# Redesigning a Minibinder Against a ThiJ/PfpI Family Protein

A phenylalanine on a strand of the target, a ThiJ/PfpI family protein from an uncultured Sphingomonas species, lay at the heart of this site. The starting 92-residue minibinder paired its second strand with that strand and also reached the neighboring helices and loops. All structures and binding effects here were computed, not measured, and may be mistaken.

Target: MAETVPLSAIDISEYDAVFLPGGHGTMWDLPESAELAAMLGRAWAEGKVVAAVCHGPAGLVNVKDENGAPLVSGRRVTAFSDSEERAAGLDEAVPFLLENRLRELGGRYENVADFQPFAVADGRLVTGQNPASSGLTAKLTLQALNGGDAR

Starting binder: KKYWLYGNFKILIIFVDEEDGKIRVIHAERIYLVYDDEDDSYSFYVQDKNGNLYLIPSDDESDPAVYEVDPDDFDEDDFEDVDDDDLDLFRR

The predicted pose of the binder on its target:
Amino acid sequence: MAETVPLSAIDISEYDAVFLPGGHGTMWDLPESAELAAMLGRAWAEGKVVAAVCHGPAGLVNVKDENGAPLVSGRRVTAFSDSEERAAGLDEAVPFLLENRLRELGGRYENVADFQPFAVADGRLVTGQNPASSGLTAKLTLQALNGGDAR
Amino acid sequence: KKYWLYGNFKILIIFVDEEDGKIRVIHAERIYLVYDDEDDSYSFYVQDKNGNLYLIPSDDESDPAVYEVDPDDFDEDDFEDVDDDDLDLFRR
């Protein structure tokens, strides 16, 4: 059952991966969670797979790697594009444009045509562009987790 | 035709409940990836230790980021298994 919990109480060492499935509300709540940023930084430092799709990459924008640099800096990433945000009519409602923010952080942002499936893996960082990409993001996540097999 | 791949991985799913804005988690212990070769599409399901099944939607961002699935609506017998050696089937 899904639950509200203090993220700081979760022992990320017990997990193989963290997955952020998105949802429009993430743009307001995930970037502002210092607990989330700290947990994802620990997950990354411990070698875990970090995956996010659609608006889920909003949870990555304040995450730092082991060197104190933005986690996404220098890495291939995708997310709900600025074009998709405009097509959805929400570009003036969201607190920031996610593609633009990822580029500002040094992310090597990539995308395809609006609402078409696209996901990319950069090692243990797996991202998908939009809701149609959720399955592809999961596929790449499983590939990152499995050295040749998943059951 | 639909194909499925599954695995036992501990994955922490973190999302925002759209109704109250709260951050929620699912402690997934089993993953299903379902491929439909007629649509060239993938569906992603996760299952917790109590057997609760959740769909990560792939077709409408206005839907919840996570949708609880009635287990009676998820029939594993409707899918073709993918063997261990066929994992590359899902690579591009």
């Amino acid at each position: 059952m899904a639950e509200t919990v203090p993220l700081s109480a979760i022992d990320i060492s017990e997990y193989d991966a963290v997955f952020l499935p998105g949802g429009h509300g993430t743009m307001w709540d995930l970037p502002e969670s210092a607990e989330l940023a700290a947990m994802l930084g620990r997950a990354w430092a411990e070698g875990k797979v970090v995956a996010a799709v659609c608006h889920g990459p909003a949870g990555l924008v304040n995450v730092k790697d082991e060197n104190g640099a933005p986690l996404v800096s220098g890495r291939r990433v995708t997310a709900f594009s600025d074009s998709e945000e405009r097509a959805a009519g929400l570009d003036e409602a969201v607190p920031f444009l996610l593609e633009n923010r990822l580029r500002e952080l040094g992310g090597r942002y990539e995308n395809v045509a609006d609402f078409q499936p696209f996901a990319v893996a950069d090692g243990r960082l797996v991202t998908g562009q939009n809701p149609a990409s959720s399955g592809l993001t999961a596929k790449l996540t499983l590939q990152a987790l499995n050295g040749g097999d998943a059951r | 035709k639909k194909y499925w791949l599954y695995g036992n991985f501990k994955i922490l799913i973190i999302f925002v409940d759209e109704e109250d804005g709260k951050i929620r988690v699912i402690h997934a212990e089993r993953i299903y990836l379902v491929y439909d070769d007629e649509d060239d599409s993938y569906s992603f399901y996760v299952q917790d230790k109590n057997g609760n099944l959740y769909l990560i939607p792939s077709d409408d961002e206005s839907d919840p980021a996570v949708y609880e699935v009635d287990p009676d609506d998820f029939d594993e017998d409707d899918f073709e298994d993918v063997d261990d050696d066929d994992l590359d089937l899902f690579r591009r």

Each step made its changes together on the template, the best binder so far, and was compared with it.

## Step 1: G21N, I56F, R92M

Binder Ile56 packed against target Pro21, while Gly21 and Arg92 grazed target Asp29 and Lys139, respectively. The changes were predicted to be neutral, and the template stayed. Each replacement kept the same partner, suggesting that phenylalanine could cover the proline much as isoleucine had.

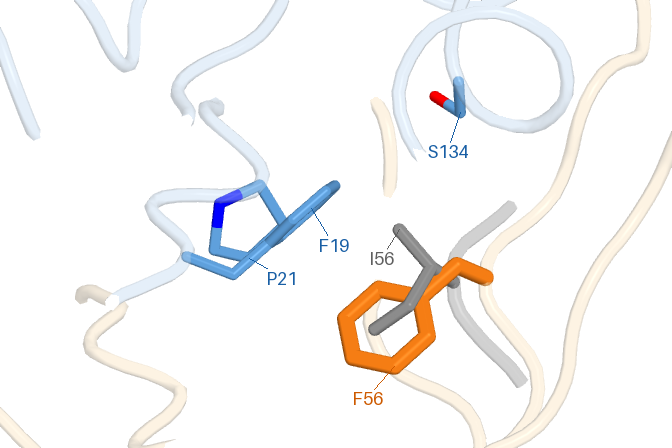
I56F beside target Phe19, Pro21 and Ser134, with the old side chain gray, the new one orange and target residues blue. Here and below, any dashes link polar atoms that lie close in one sampled model; only those that persist from model to model count as bonds in the text.

## Step 2: L5I, D60R, R91K

Binder Leu5 had no stable contact, Asp60 brushed target Pro131, and Arg91 lightly touched target Lys139 and Gln143. No gain or loss was predicted, so nothing was kept. The new residues remained just as peripheral, which may explain why even reversing the charge at position 60 mattered little.

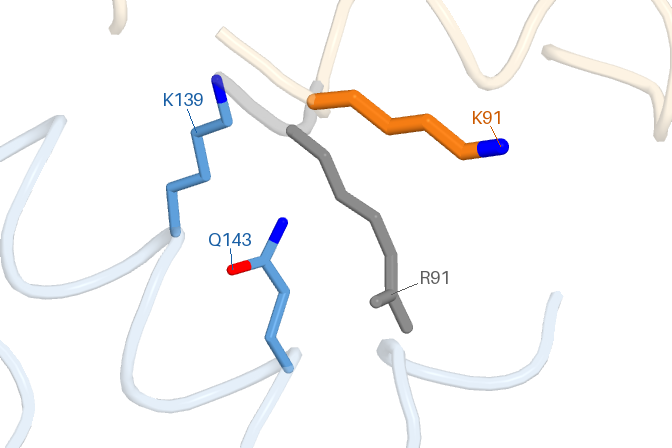
R91K near target Lys139 and Gln143.

## Step 3: L5I, V25T

Binder Leu5 made no lasting contact, whereas Val25 packed on target Ile10 and shared a backbone hydrogen bond with target Glu3. Predicted binding held level, leaving the template in place. Ile5 reached target Leu142, but the more polar Thr25 lost the backbone bond and only skimmed target Leu7 and Ile10. These effects may have cancelled.

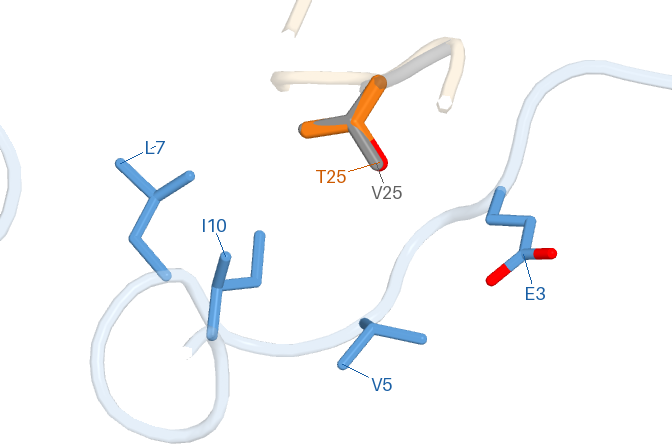
V25T among target Glu3, Val5, Leu7 and Ile10.

## Step 4: I11D, I56L, A65N

Binder Ile11, in the pairing strand, rested on target Ala17, and both Ile56 and Ala65 lay against target Pro21. A large loss was predicted, and the changes were dropped.

Leu56 kept the proline and added target Phe19, but Asp11 made only glancing contacts and Asn65 had no steady partner. Binder Ile31 and Leu33 also lost their packing on the target helix bearing Leu142. Placing a carboxylate among nonpolar groups, where it sheds water without compensation, was a plausible cause, although it was not tested alone.

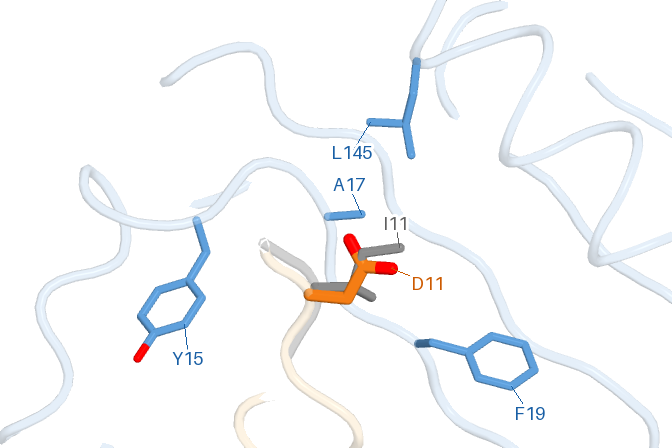
I11D with target Tyr15, Ala17, Phe19 and Leu145.

## Step 5: D84P, R91S

In the binder's tail, Asp84 had no regular partner and Arg91 grazed target Lys139 and Gln143. The pair was predicted to be neutral and was not retained. Pro84 brushed target Asn146, and Ser91 formed a hydrogen bond with target Lys139. Such a bond at the rim probably offers little over bonding to water.

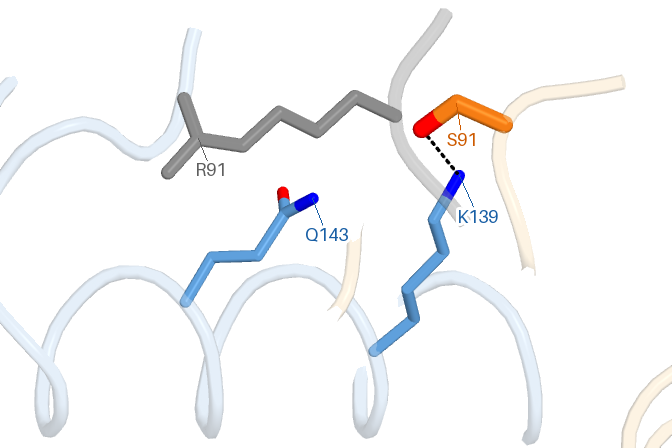
R91S beside target Lys139 and Gln143.

## Step 6: L33Y, S58L

Binder Leu33 packed on target Lys139 and Leu142, and the backbone of Ser58 bonded to that of target Ala132. The changes were predicted to weaken binding and were discarded.

Tyr33 kept both partners and added a hydrogen bond to the backbone of target Gly135. Leu58 packed on target Ser134 and Gly135, moving its backbone bond to the latter, while binder Tyr42 lost that glycine. Two larger side chains may have crowded this end of the helix.

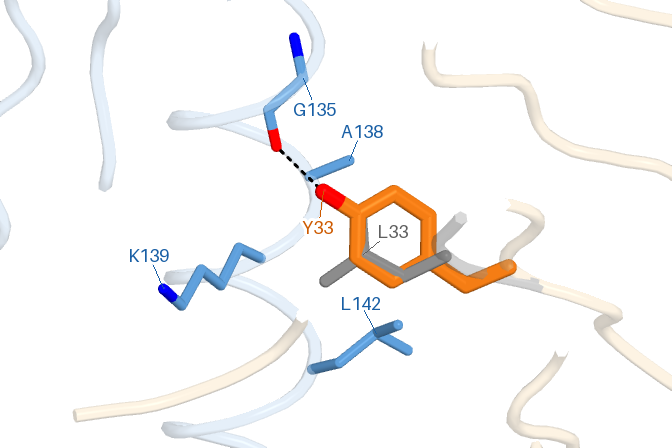
L33Y against target Gly135, Ala138, Lys139 and Leu142.

## Step 7: I13W, I56W, V66I

Binder Ile13 covered target Phe19 and Pro21; Ile56 also packed on the proline, and Val66 just reached it. This set was predicted to be deleterious, so the template stood.

Trp13 kept the same partners, Trp56 spread onto target Phe19, Val53, Ser134 and Ala138, and Ile66 had no stable contact. Binder Phe44, however, lost its packing on target Phe19. Two indole rings probably overfilled the space, displacing existing contacts as they made new ones.

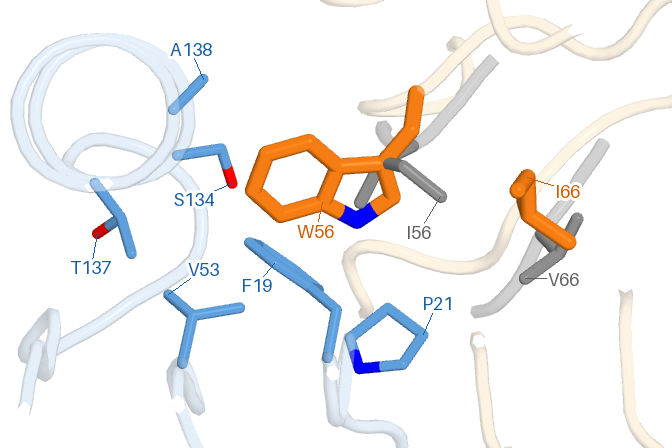
I56W and V66I around target Phe19, Pro21, Val53, Ser134 and Ala138.

## Step 8: K10R, E61F, D84Q

Binder Lys10 packed on target Tyr15 and bonded through its backbone to target Asp16 and Ala17. Glu61 lay against target Phe80 and Pro131, and Asp84 was free. The predicted effect was neutral, and the template was unchanged.

Arg10 added a salt bridge to target Glu14, and Phe61 additionally reached target His55, Ala88 and Leu90; Gln84 stayed free. The contacts did not explain why this richer interface brought no benefit.

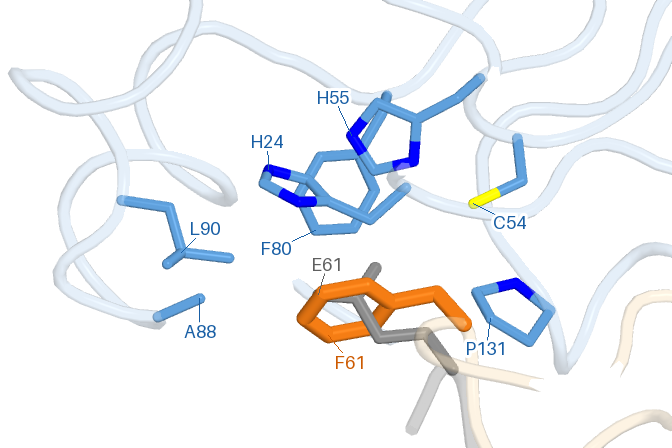
E61F near target His55, Phe80, Ala88, Leu90 and Pro131.

## Step 9: L12R, K22Q, I31L

Binder Leu12 packed on target Ile10, Tyr15 and Met39, with backbone bonds to target Ala17 and Phe19. Lys22 brushed target Thr4, and Ile31 met target Leu142. These changes were predicted neither to strengthen nor to weaken binding, and were set aside.

Gln22 lost its faint contact and Leu31 kept its partner. Arg12 gave up target Ile10 and Met39 but preserved the tyrosine contact and strand pairing, which may have been what mattered there.

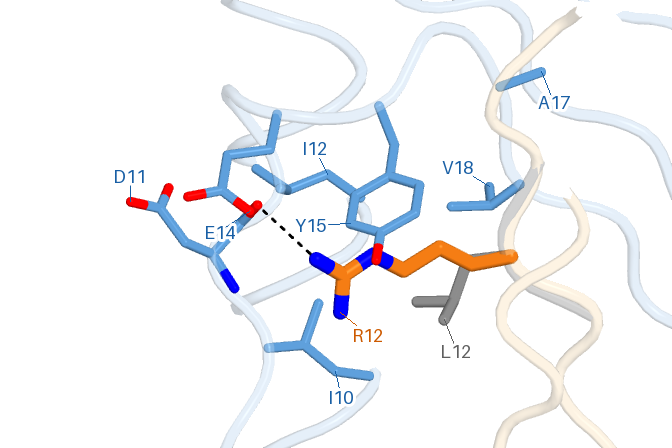
L12R beside target Ile10, Tyr15, Ala17 and Val18.

## Step 10: Y6F, H27R

Binder Tyr6 had no steady contact, and His27 hydrogen-bonded to target Tyr15. The result was a predicted gain, and this design became the template.

Phe6 packed on target Leu142, as binder Phe90 now did too. Removing the hydroxyl probably let the ring settle into these nonpolar surroundings. Arg27 kept the bond to target Tyr15, packed against it and formed a salt bridge with target Glu3. Either change, or both, could have been responsible.

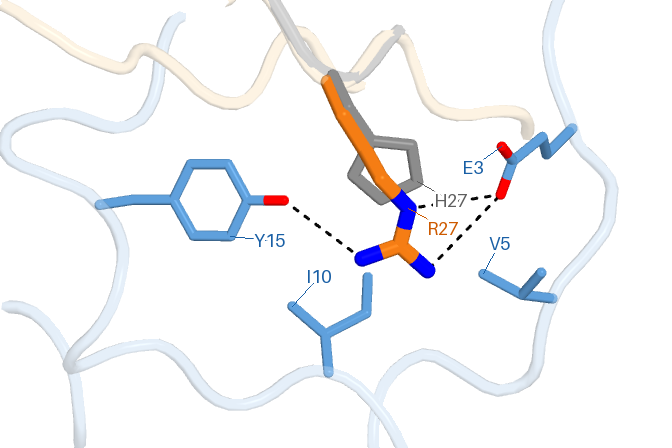
H27R with target Glu3, Val5, Ile10 and Tyr15.

## Step 11: L12A, E68M

Binder Leu12 still touched target Ile10, Tyr15 and Met39 while pairing with the target strand, and Glu68 grazed target Met1. The changes were predicted to be neutral and were not adopted. Met68 remained marginal. Ala12, like arginine earlier, retained only the tyrosine contact and backbone bonds, further suggesting that the main chain did the work here.

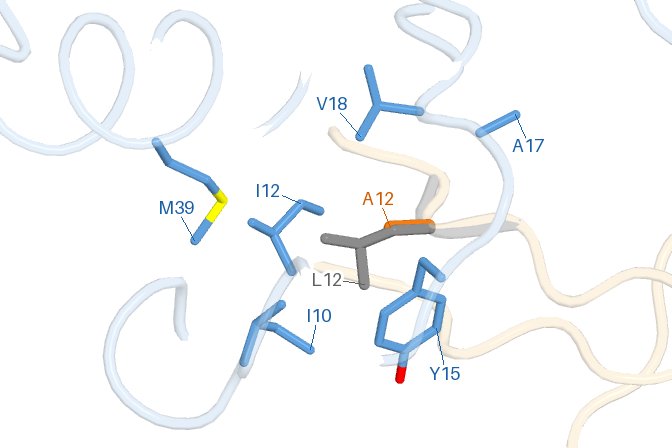
L12A among target Ile10, Tyr15, Ala17 and Met39.

## Step 12: R27H, D60Y

Binder Arg27 engaged target Glu3 and Tyr15, and Asp60 lightly touched target Pro131. Predicted binding was essentially unchanged, so the template kept both residues.

His27 lost the salt bridge but held the tyrosine. Tyr60 packed on target Phe115 and Pro131 and bonded to the backbone of the former. Either the salt bridge contributed little, pointing to Phe6 in step 10, or Tyr60 compensated for its loss.

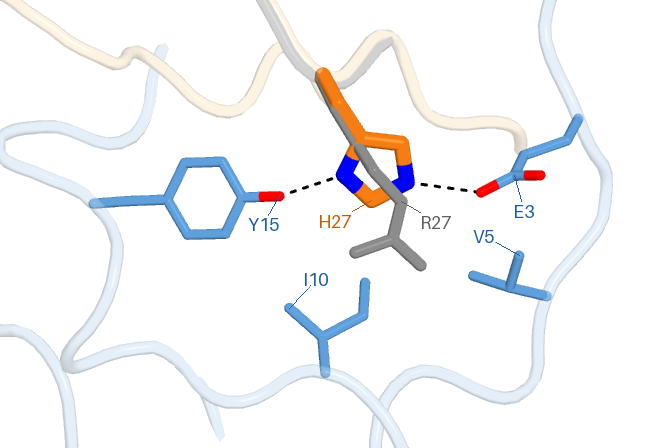
R27H with target Glu3, Val5, Ile10 and Tyr15.

## Step 13: F9Y, R24M, F44H

Binder Phe9 packed on target Asp16, Leu142, Leu145 and Asn146, and Phe44 on target Phe19 and Ala138. Arg24 touched target Ala2 and hydrogen-bonded to target Thr4. The combination was predicted to be strongly deleterious and was rejected.

Tyr9 gained hydrogen bonds to target Leu145 and Asn146 but left Leu142. His44 lost target Phe19, touching Gly135 and Ala138, and Met24 traded its hydrogen bond for packing. Making both rings more polar probably disrupted the hydrophobic core, though the blame could not be divided.

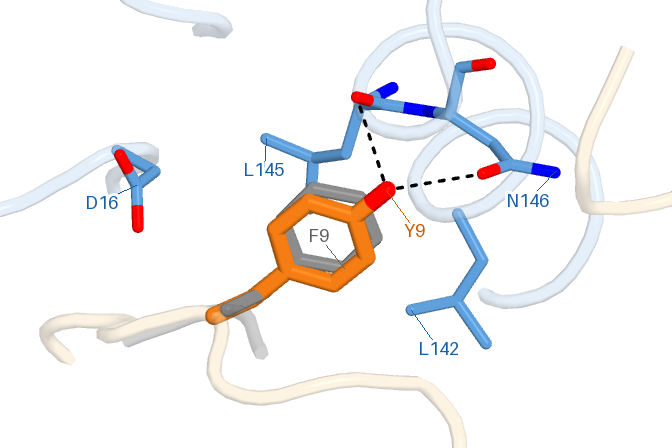
F9Y beside target Asp16, Leu142, Leu145 and Asn146.

## Step 14: F15V, K22L

Binder Phe15 lay against target Ala2 and Pro21, and Lys22 skimmed target Thr4. With no predicted gain or loss, the template remained. Leu22 was equally peripheral, and the shorter Val15 made no stable contact. The ring seemed dispensable, perhaps because other binder residues also covered the proline.

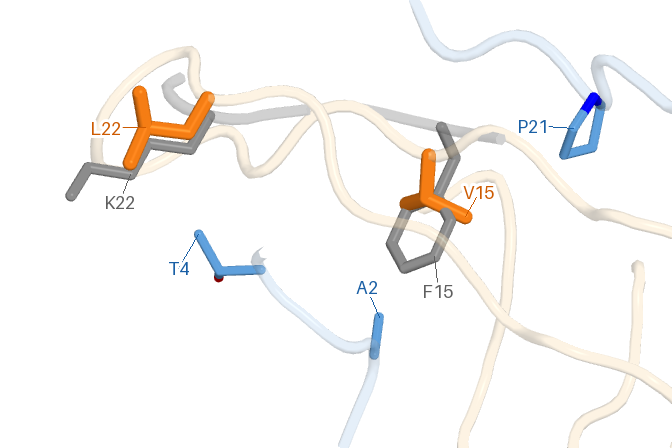
F15V and K22L near target Ala2, Thr4 and Pro21.

## Step 15: D60L, E61A

In this template, binder Asp60 and Glu61 each only brushed target Pro131. Replacing them was predicted to be neutral, and neither change was kept. Leu60 packed on target Phe115 and Pro131, while Ala61 lost contact. As in steps 8 and 12, extra nonpolar contact from this loop brought no net predicted benefit.

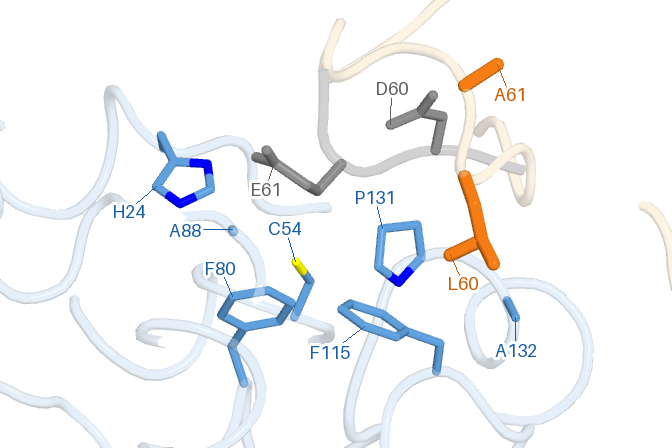
D60L and E61A near target Phe80, Phe115 and Pro131.

## Step 16: F6Y, I14N

Binder Phe6 packed on target Leu142. Ile14 sat among target Val18, Leu20, Leu36 and Met39, with its backbone paired to target Phe19. A loss was predicted, and the template was retained.

Tyr6 lost its contact. Asn14 kept the pairing and both leucines but lost the valine and methionine. An amide is poorly suited to such a greasy pocket, yet the restored hydroxyl at position 6 could also have been costly.

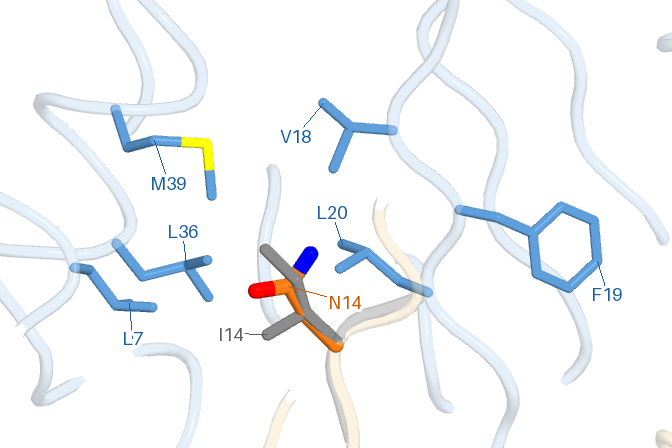
I14N among target Val18, Phe19, Leu20, Leu36 and Met39.

## Step 17: P57N, S58N, L87I

The backbones of binder Pro57 and Ser58 bonded to target Ser134 and Ala132, respectively, and Leu87 grazed target Asn146. The changes were predicted to be beneficial and were carried forward.

Asn57 kept its bond, but Asn58 made only light contacts and Ile87 no steady ones. Elsewhere, binder Glu61 gained a backbone bond with target His24, and binder Glu18 packed on target Gly25. Removing the rigid proline may have let the loop reposition, although no change was isolated.

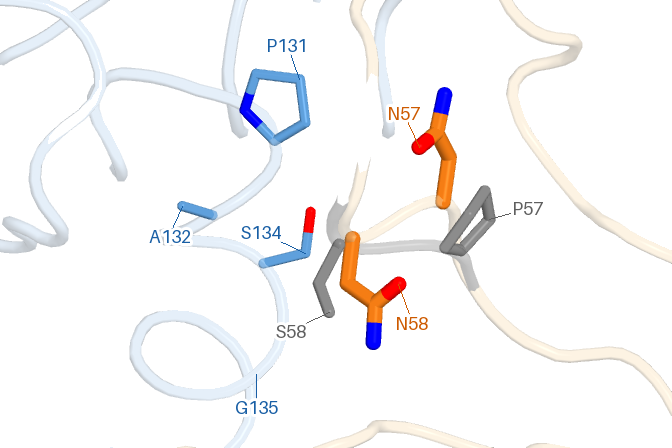
S58N and P57N beside target Pro131, Ala132, Ser134 and Gly135.

## The final design

The best design combined Y6F, H27R, P57N, S58N and L87I. It showed a large predicted gain over the start, with a confidently modelled interface.

Final binder: KKYWLFGNFKILIIFVDEEDGKIRVIRAERIYLVYDDEDDSYSFYVQDKNGNLYLINNDDESDPAVYEVDPDDFDEDDFEDVDDDDIDLFRR

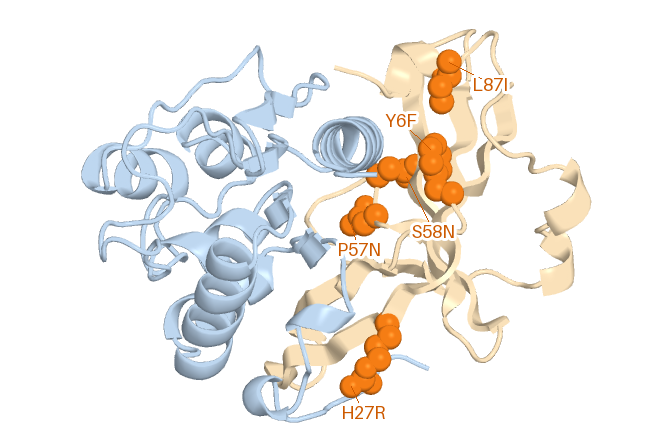
The final complex, with the target pale blue, the binder pale orange and side chains differing from the start as orange spheres.

## What the target wants

The predictions favored a binder strand paired with target residues 16 to 19 and flanked by hydrophobic packing. Binder positions 11, 13 and 14 suited aliphatic side chains, facing target Ala17, Phe19 and the pocket at Leu20 and Leu36. Phenylalanine suited binder positions 6 and 9, against target Leu142, and position 44, against target Phe19 and Ala138. Binder position 12 appeared to need mainly its backbone.

At the edges, the favored design had arginine at binder position 27, though histidine may suffice, and asparagines at 57 and 58. Binder positions 15, 60, 61 and 91 tolerated substitution.

Because changes came in groups, these assignments remain inferences. The predictions argued against adding polarity at binder positions 9, 11, 14 and 44, and against paired bulky replacements at 13 and 56 or at 33 and 58. Extra contacts alone were a poor guide to predicted binding, especially when they displaced existing packing.